# Substitutions in a nanobody against a Toprim domain-containing protein

The target is a Toprim domain-containing protein from Candidatus Woesearchaeota archaeon.

Target sequence: MHHQDYELLLSFLEKIKEEKTLIIVEGKKDKRALELRGIDINQIVLLGKPLFLVVEEIVQKIDEEHLPKRVVLLTDLDVEGRKLYSTLCQDLNTHGIQINNELRNFLSKNTKLKQIEGLTSYLSTLQH

Starting nanobody, numbered sequentially: QVQLVESGGGLVQPGGSLRLSCVDSRSDDDVIAENWYRQAPGKERELVAALLIRGKPSYADSVKGRFTISRDNAKNTVYLQMRDLKPEDTAVYYCNLELAGSTSGTPWGQGTQVTVSS

In silico complex, binder last:
Amino acid sequence: MHHQDYELLLSFLEKIKEEKTLIIVEGKKDKRALELRGIDINQIVLLGKPLFLVVEEIVQKIDEEHLPKRVVLLTDLDVEGRKLYSTLCQDLNTHGIQINNELRNFLSKNTKLKQIEGLTSYLSTLQH
Amino acid sequence: QVQLVESGGGLVQPGGSLRLSCVDSRSDDDVIAENWYRQAPGKERELVAALLIRGKPSYADSVKGRFTISRDNAKNTVYLQMRDLKPEDTAVYYCNLELAGSTSGTPWGQGTQVTVSS
Repeated sequence: MHHQDYELLLSFLEKIKEEKTLIIVEGKKDKRALELRGIDINQIVLLGKPLFLVVEEIVQKIDEEHLPKRVVLLTDLDVEGRKLYSTLCQDLNTHGIQINNELRNFLSKNTKLKQIEGLTSYLSTLQH
Repeated sequence: QVQLVESGGGLVQPGGSLRLSCVDSRSDDDVIAENWYRQAPGKERELVAALLIRGKPSYADSVKGRFTISRDNAKNTVYLQMRDLKPEDTAVYYCNLELAGSTSGTPWGQGTQVTVSS
């Protein structure tokens, strides 16, 4: 990763932190990587239960904490991760919640991982 | 259309064990979760265990360490192995599926009664 790309990545994370945007990740390693970059643990939602329960959690958090109706989805780029992504997008859209794709698109474009699974692995290596 | 059949419930003493079965006669290949729920009288239906995408198991805190979810692909059957049963585990147990692209519902099975009498 080039220095300029790293600075841009940090700017996406800072925007998420400042806007209190919920960010959904597949695993605990992704959650840990985001925490180390200053994302509040309460902004991170794990895909550790059936998706309709995850959607319920997201809707409840947004309503109770008056958060933006926009979320960031970080699933892996493999076949299974794309199924999760499309299903979550569909469910969240029915609740009026928009998907911010900027970070996912940045990671997909700039990590050379299109042929290799690994947003989880990539995020865990973001230590400087 | 998915057809689910639960079985294996019954009456058991506290500390006992039961193994619930859910036969999954699938007509659709896009399963992303296989779930066990339960509903006690007067309470909301709650998640007990799930086999998530990539085969990852997930459990409610109240059953963690006591219940085990698994799948036998040869039999198209999902199991819930329940050990160290307690009176608060008394409920009708349901299995269902979560399908990719679904926005509204997973099919419910018929349910099987588990009664833990003290």

All structures are predicted, and the binding outcomes are computed from them rather than measured.

## Mutant 1

Carrying Ala100 to Leu and Thr106 to Asn, the binder is predicted to attach more firmly, and this mutant becomes the working design. In CDR3, Ala100 grazes target Thr87, whereas the longer leucine rests against target Lys83. Residue 106 makes no lasting contact in either form. The added packing may help, but neither substitution is tested alone.

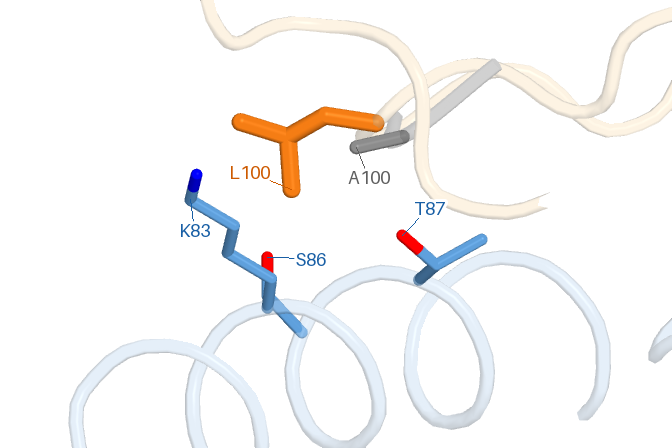
Ala100 to Leu, with the old side chain gray, the new one orange and target Lys83, Ser86 and Thr87 blue. Here and below, any dashes link polar atoms that lie close in one sampled model; the discussion ignores those that don't recur across predictions.

## Mutant 2

Ala50 to Pro and Leu52 to Arg, both in CDR2, severely hurt predicted binding. Binder Ala50 and Leu52 normally cover target Pro50, with the leucine extending along Gly48 and Lys49. The mutant has no reliable placement. Proline may distort the binder's strand, and arginine may be repelled by target Lys49.

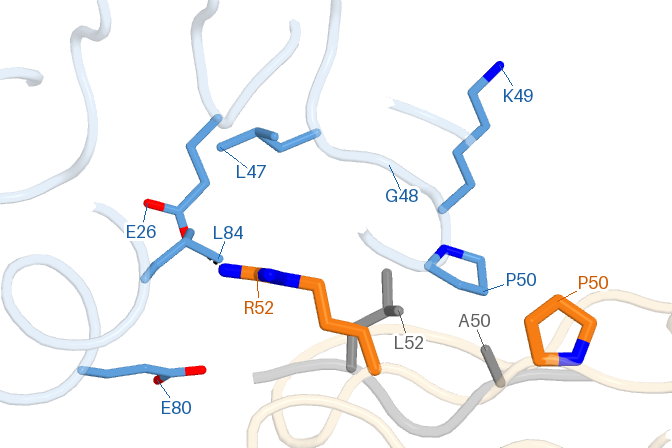
Leu52 to Arg and Ala50 to Pro beside target Gly48, Lys49 and Pro50.

## Mutant 3

For Arg54 to His and Gly101 to Ser, the computed consequence for complex formation is a large loss. Arg54 in CDR2 forms salt bridges with target Glu26, Asp76 and Asp78, while the backbone of Gly101 in CDR3 hydrogen-bonds to target Thr87. The mutant cannot be positioned with confidence. Histidine, shorter and mostly neutral, probably serves the acidic cluster poorly, though the serine may also contribute.

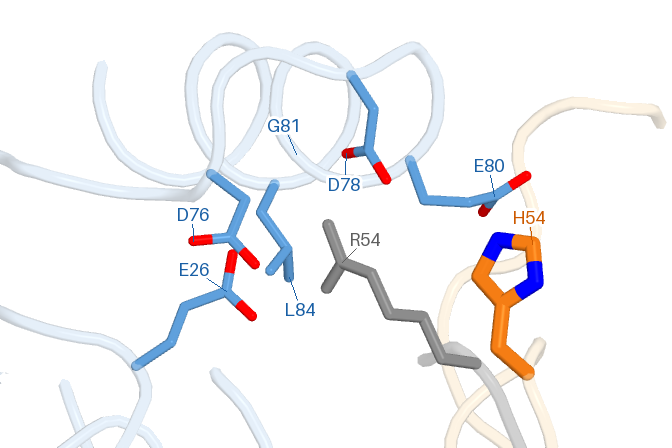
Arg54 to His, overlaid on the earlier pose, with target Glu26, Asp76 and Asp78.

## Mutant 4

Once Glu98 to Asp and Leu100 to Ile are made in CDR3, the binder is expected to grip far more loosely than the working design. Glu98 hydrogen-bonds to the backbone of target Leu51 and Phe52, and Leu100 lies against target Lys83. No dependable complex emerges for the mutant. Aspartate may be too short to reach that backbone, although isoleucine's branching could also interfere.

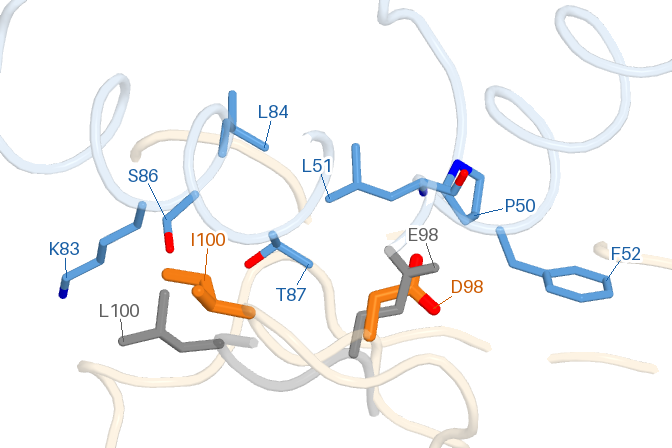
Glu98 to Asp and Leu100 to Ile, overlaid on the earlier pose, with target Leu51, Phe52 and Lys83.

## Mutant 5

The Ser58 to Val form grips more tightly in the model and becomes the working design. In CDR2, serine hydrogen-bonds to the backbone of target Gly48, which valine only brushes. Binder Ile32 also loses its contact with target Thr87. The hydrogen bond appears dispensable, but these contacts do not explain the gain.

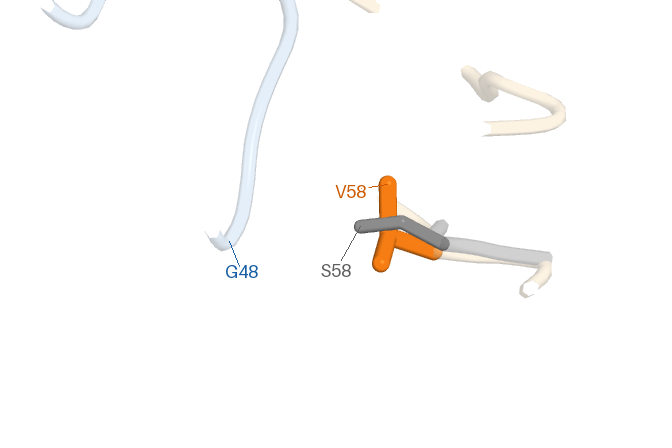
Ser58 to Val beside target Gly48.

## Mutant 6

With Ile32 to Leu, Leu100 to Ala and Ser104 to Arg, computed affinity is on par with the working design, which is retained. Residue 32 in CDR1 moves from target Leu51 and Lys83 to Thr87, and alanine still reaches Lys83. Arg104 in CDR3 gains hydrogen bonds to target Thr94 and His95 that serine lacks, without a net benefit to the mutant.

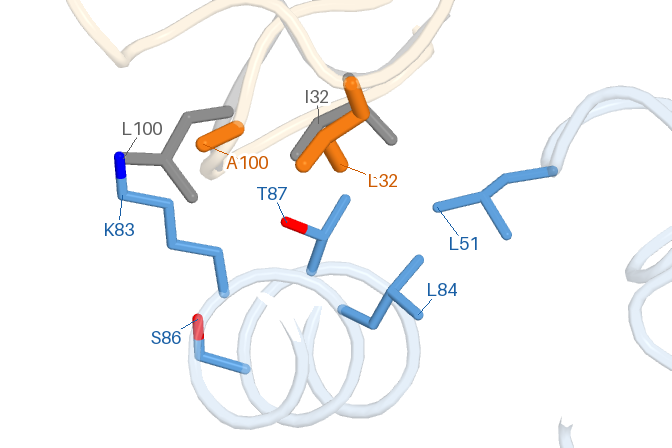
Ile32 to Leu and Leu100 to Ala with target Leu51, Lys83 and Thr87.

## Mutant 7

Carrying Arg54 to Met, Gly101 to Ser and Ser102 to Arg, the binder is predicted to attach far less firmly. Its bound position is uncertain. Methionine cannot form Arg54's salt bridges, a plausible cause. However, binder Gly101 bonds to target Thr87 and Ser102 skims Thr87 and Gln90, so their replacements may matter too.

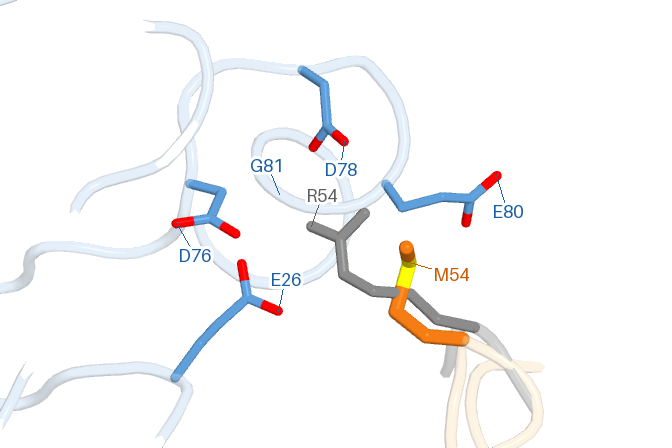
Arg54 to Met, overlaid on the earlier pose, with target Glu26, Asp76 and Asp78.

## Mutant 8

Asp28 to Ile, Ala33 to Ser and Leu100 to Ala together help predicted binding, and all enter the working design. In CDR1, residue 28 has no stable contact before or after, and Ser33 gains a faint one with target Pro50. Alanine, like leucine, meets target Lys83, suggesting that position 100 needs little bulk. These small differences leave the improvement unexplained.

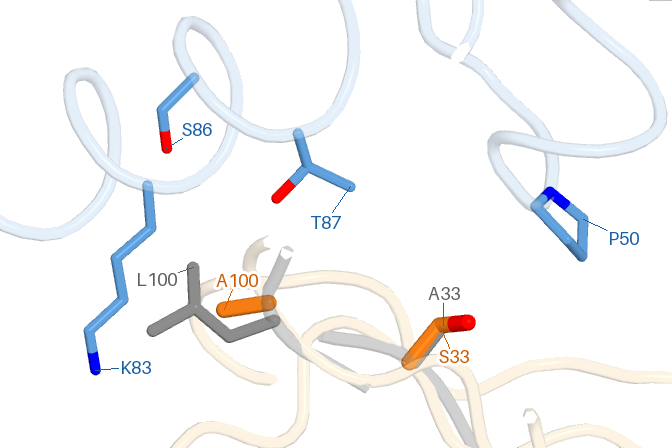
Leu100 to Ala and Ala33 to Ser with target Pro50, Lys83 and Thr87.

## Mutant 9

Ile32 to Leu alone makes essentially no difference to computed complex formation and is not kept. The side chain exchanges target Leu51 for Lys83 and Thr87. The two isomers apparently offer comparable packing on neighboring parts of the surface.

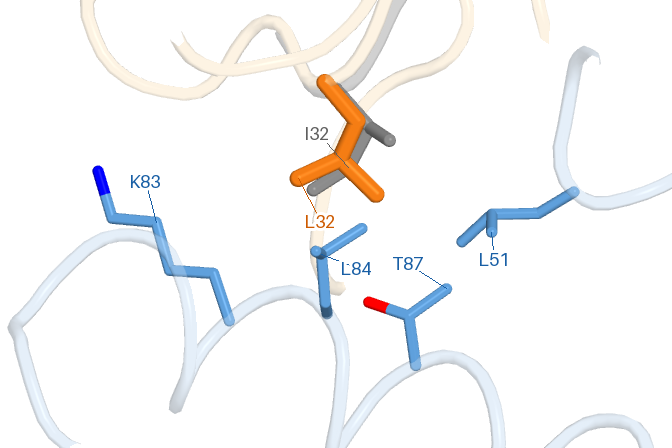
Ile32 to Leu among target Leu51, Lys83, Leu84 and Thr87.

## Mutant 10

Once Asp30 to Leu, Ser33 to Ala and Leu99 to His are made, the expected grip is far looser than the working design's. CDR1 loses both the Asp30 salt bridge to target Lys83 and Ser33's light touch on target Pro50. Residue 99 in CDR3 grazes target Thr87 either way. The missing charge pair is a likely cause, though it is not isolated.

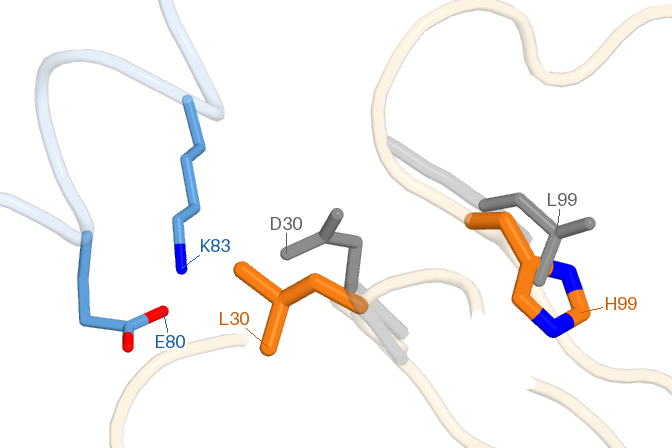
Asp30 to Leu and Leu99 to His with target Glu80 and Lys83.

## Mutant 11

The form with Ile53 to Leu and Arg54 to Ser grips much less tightly in the model. Residue 53 in CDR2 keeps target Glu80 but trades Leu84 for Lys83, and binder Leu52 slips off target Pro50. Serine loses the salt bridges to target Glu26 and Asp78 and scarcely reaches Glu80, again suggesting a need for arginine's length and charge.

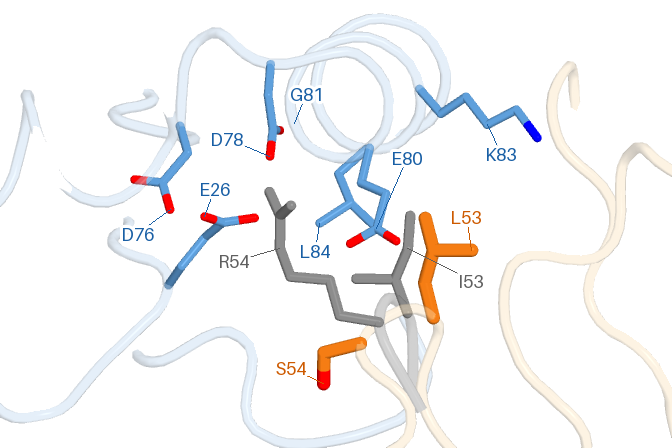
Ile53 to Leu and Arg54 to Ser with target Glu26, Asp78, Glu80 and Leu84.

## Mutant 12

For Pro57 to Thr, computed affinity roughly matches the working design, which stands. Neither residue engages the target consistently from this CDR2 position. Binder Arg54 stops leaning on target Glu80, so that contact seems to be of secondary importance.

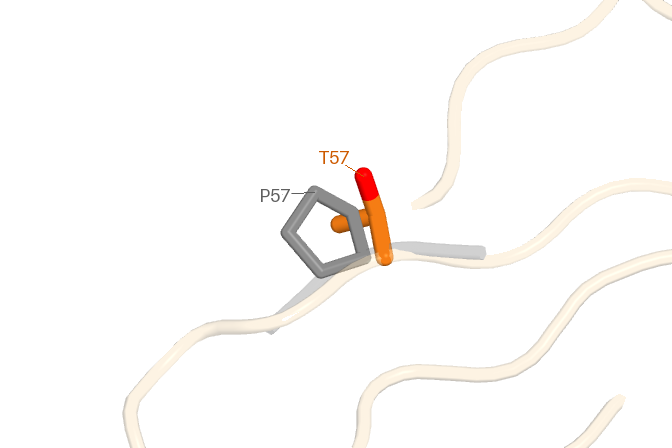
Pro57 to Thr, with no target residue near enough to draw.

## Mutant 13

Carrying Arg54 to Tyr and Ala100 to His, the binder is predicted to attach much less firmly. Tyrosine hydrogen-bonds to target Asp76 and Asp78 and stays against Glu80, but the salt bridges to Glu26 and Asp78 disappear. Histidine keeps target Lys83 and adds a hydrogen bond to Thr87. Neutral hydrogen bonds seem a poor replacement for charge pairing, although a cost from histidine cannot be excluded.

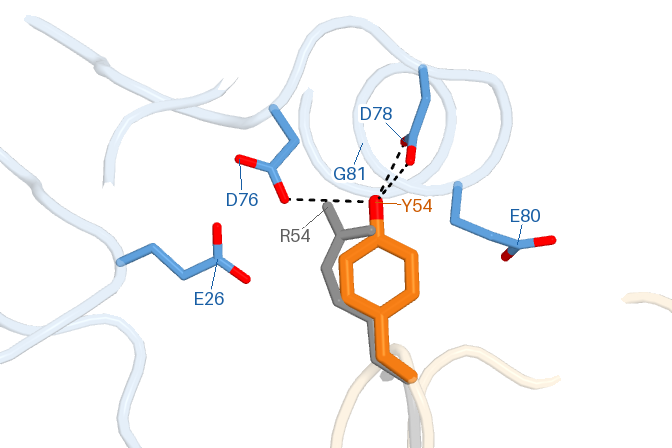
Arg54 to Tyr with target Glu26, Asp76, Asp78 and Glu80.

## Mutant 14

Lys56 to Glu leaves predicted binding about the same and is not adopted. This CDR2 position has no persistent target contact with either charge, which may explain its tolerance. Elsewhere, binder Ile32, Ile53 and Arg54 gain target Leu84, Lys83 and Asp76, respectively, while binder Leu52 loses target Pro50.

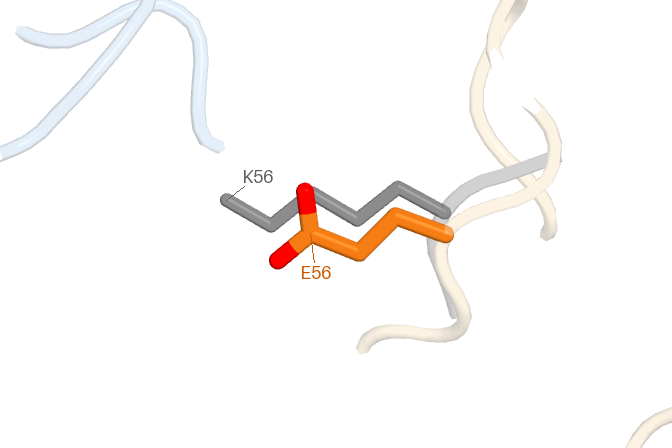
Lys56 to Glu, with no target residue within drawing range.

## Mutant 15

Val58 to Ala and Ser102 to Lys bring no clear change in computed complex formation, so the working design remains. Alanine brushes target Gly48 as valine does. Ser102 skims target Thr87, Gln90 and Asp91, whereas lysine skims only Thr87 and forms no salt bridge with Asp91. Binder Ile32 picks up target Leu84.

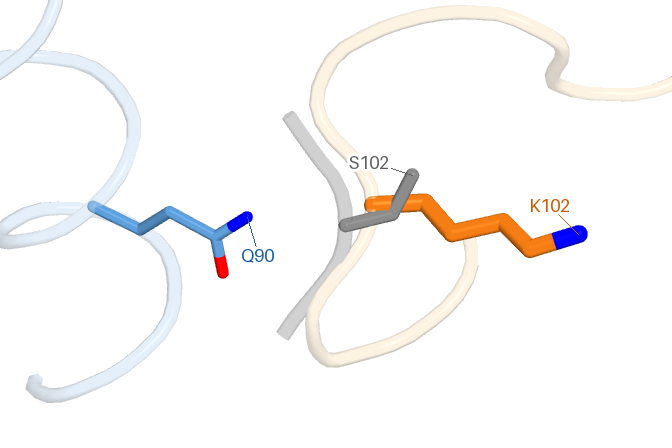
Ser102 to Lys near target Gln90.

## Mutant 16

Once Val31 to Ile and Ile32 to Leu are made, the binder is expected to grip about as tightly as the working design, and neither is kept. Residue 31 in CDR1 has no regular target partner in either form. Leu32 again leaves target Leu51 for Lys83 and Thr87, and binder Arg54 loses its packing against target Glu80.

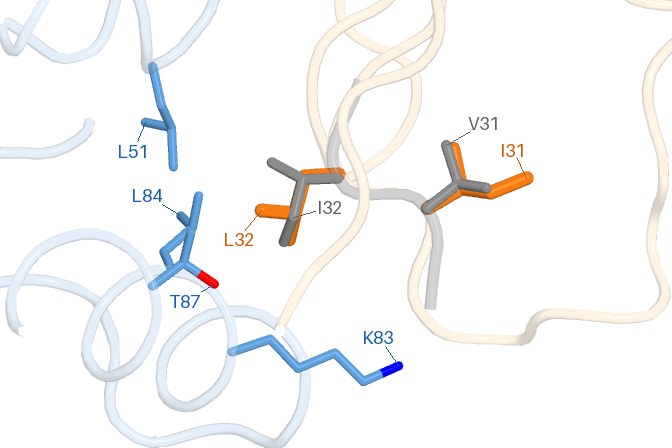
Ile32 to Leu and Val31 to Ile with target Leu51, Lys83 and Thr87.

## Mutant 17

The form with Asn35 to Val, Leu52 to Asp and Glu98 to Ala grips far less tightly in the model. The original residues, one from each CDR, converge on target Pro50, and the mutant yields no trustworthy complex. Aspartate puts charge where leucine supplies nonpolar packing, and alanine cannot make Glu98's hydrogen bonds. Any of the substitutions could contribute.

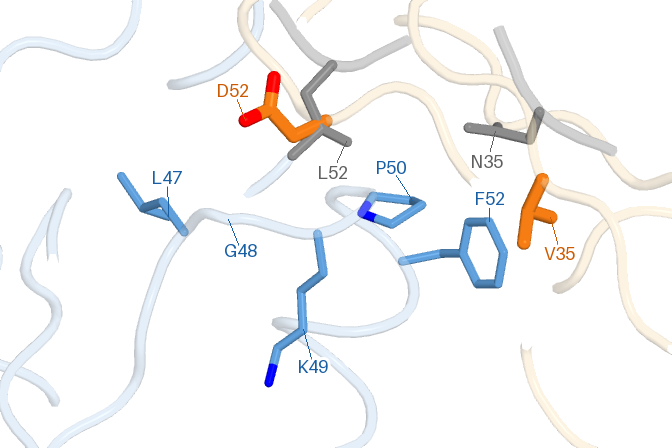
Leu52 to Asp and Asn35 to Val with target Gly48, Lys49, Pro50 and Phe52.

## Mutant 18

With Ile32 to Leu and Glu34 to Asn, computed affinity is level with the working design, which is unchanged. Here leucine retains target Leu51 while adding Lys83 and Thr87, and binder Arg54 loses target Glu80. Residue 34 in CDR1 makes no sustained contact either way. Broader contact at position 32 brings no evident advantage in this combination.

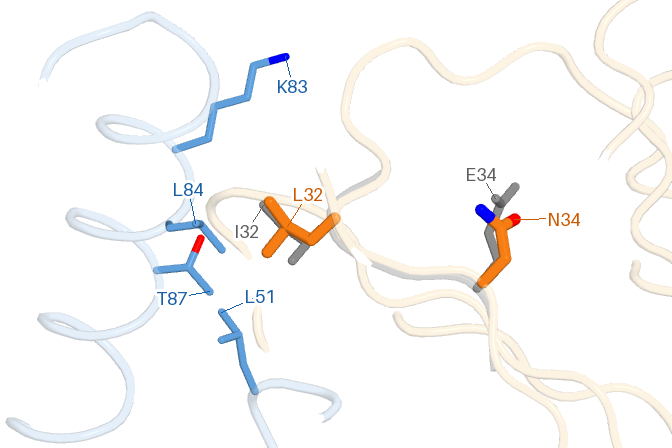
Ile32 to Leu and Glu34 to Asn with target Leu51, Lys83 and Thr87.

## Final design

The best design is mutant 8, which is predicted to bind far better than the start and has a confidently modelled interface. It carries Asp28 to Ile, Ala33 to Ser, Ser58 to Val and Thr106 to Asn, with position 100 back at alanine.

Final sequence: QVQLVESGGGLVQPGGSLRLSCVDSRSIDDVISENWYRQAPGKERELVAALLIRGKPVYADSVKGRFTISRDNAKNTVYLQMRDLKPEDTAVYYCNLELAGSTSGNPWGQGTQVTVSS

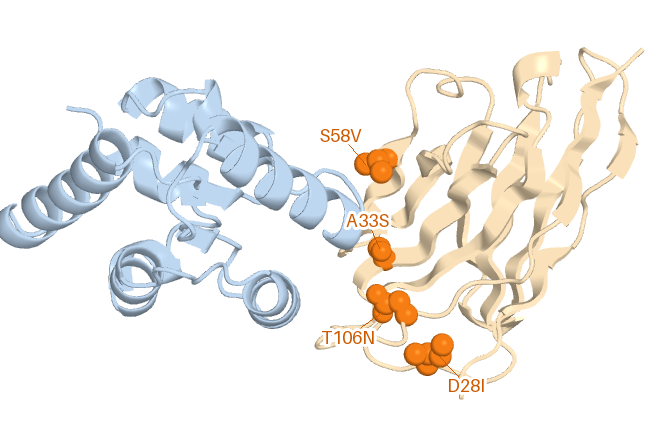
The final complex, with the target pale blue, the binder pale orange and side chains that differ from the start as orange spheres.

## What the target wants from a binder

The predictions favor complementary charges: binder Arg54 against target Glu26 and Asp78, and binder Asp30 against target Lys83. Around target Pro50, they favor uncharged, mostly nonpolar packing from binder Asn35, Leu47, Ala50 and Leu52, with Glu98 long enough to bond to the backbone of target Leu51 and Phe52.

Along the target's helical surface from Glu80 to Thr94, binder Ile53, Ala100 and Thr103 supply packing and Gly101 a backbone hydrogen bond. Binder position 58 prefers valine to serine, position 32 accepts isoleucine or leucine, and positions 56 and 57 tolerate the substitutions tried.

The predictions argue against neutral residues at binder position 54, charge at 52, a shorter side chain at 98 and loss of the acid at 30. Each of these cautions is inferred from mutants with several substitutions, so the individual costs remain uncertain.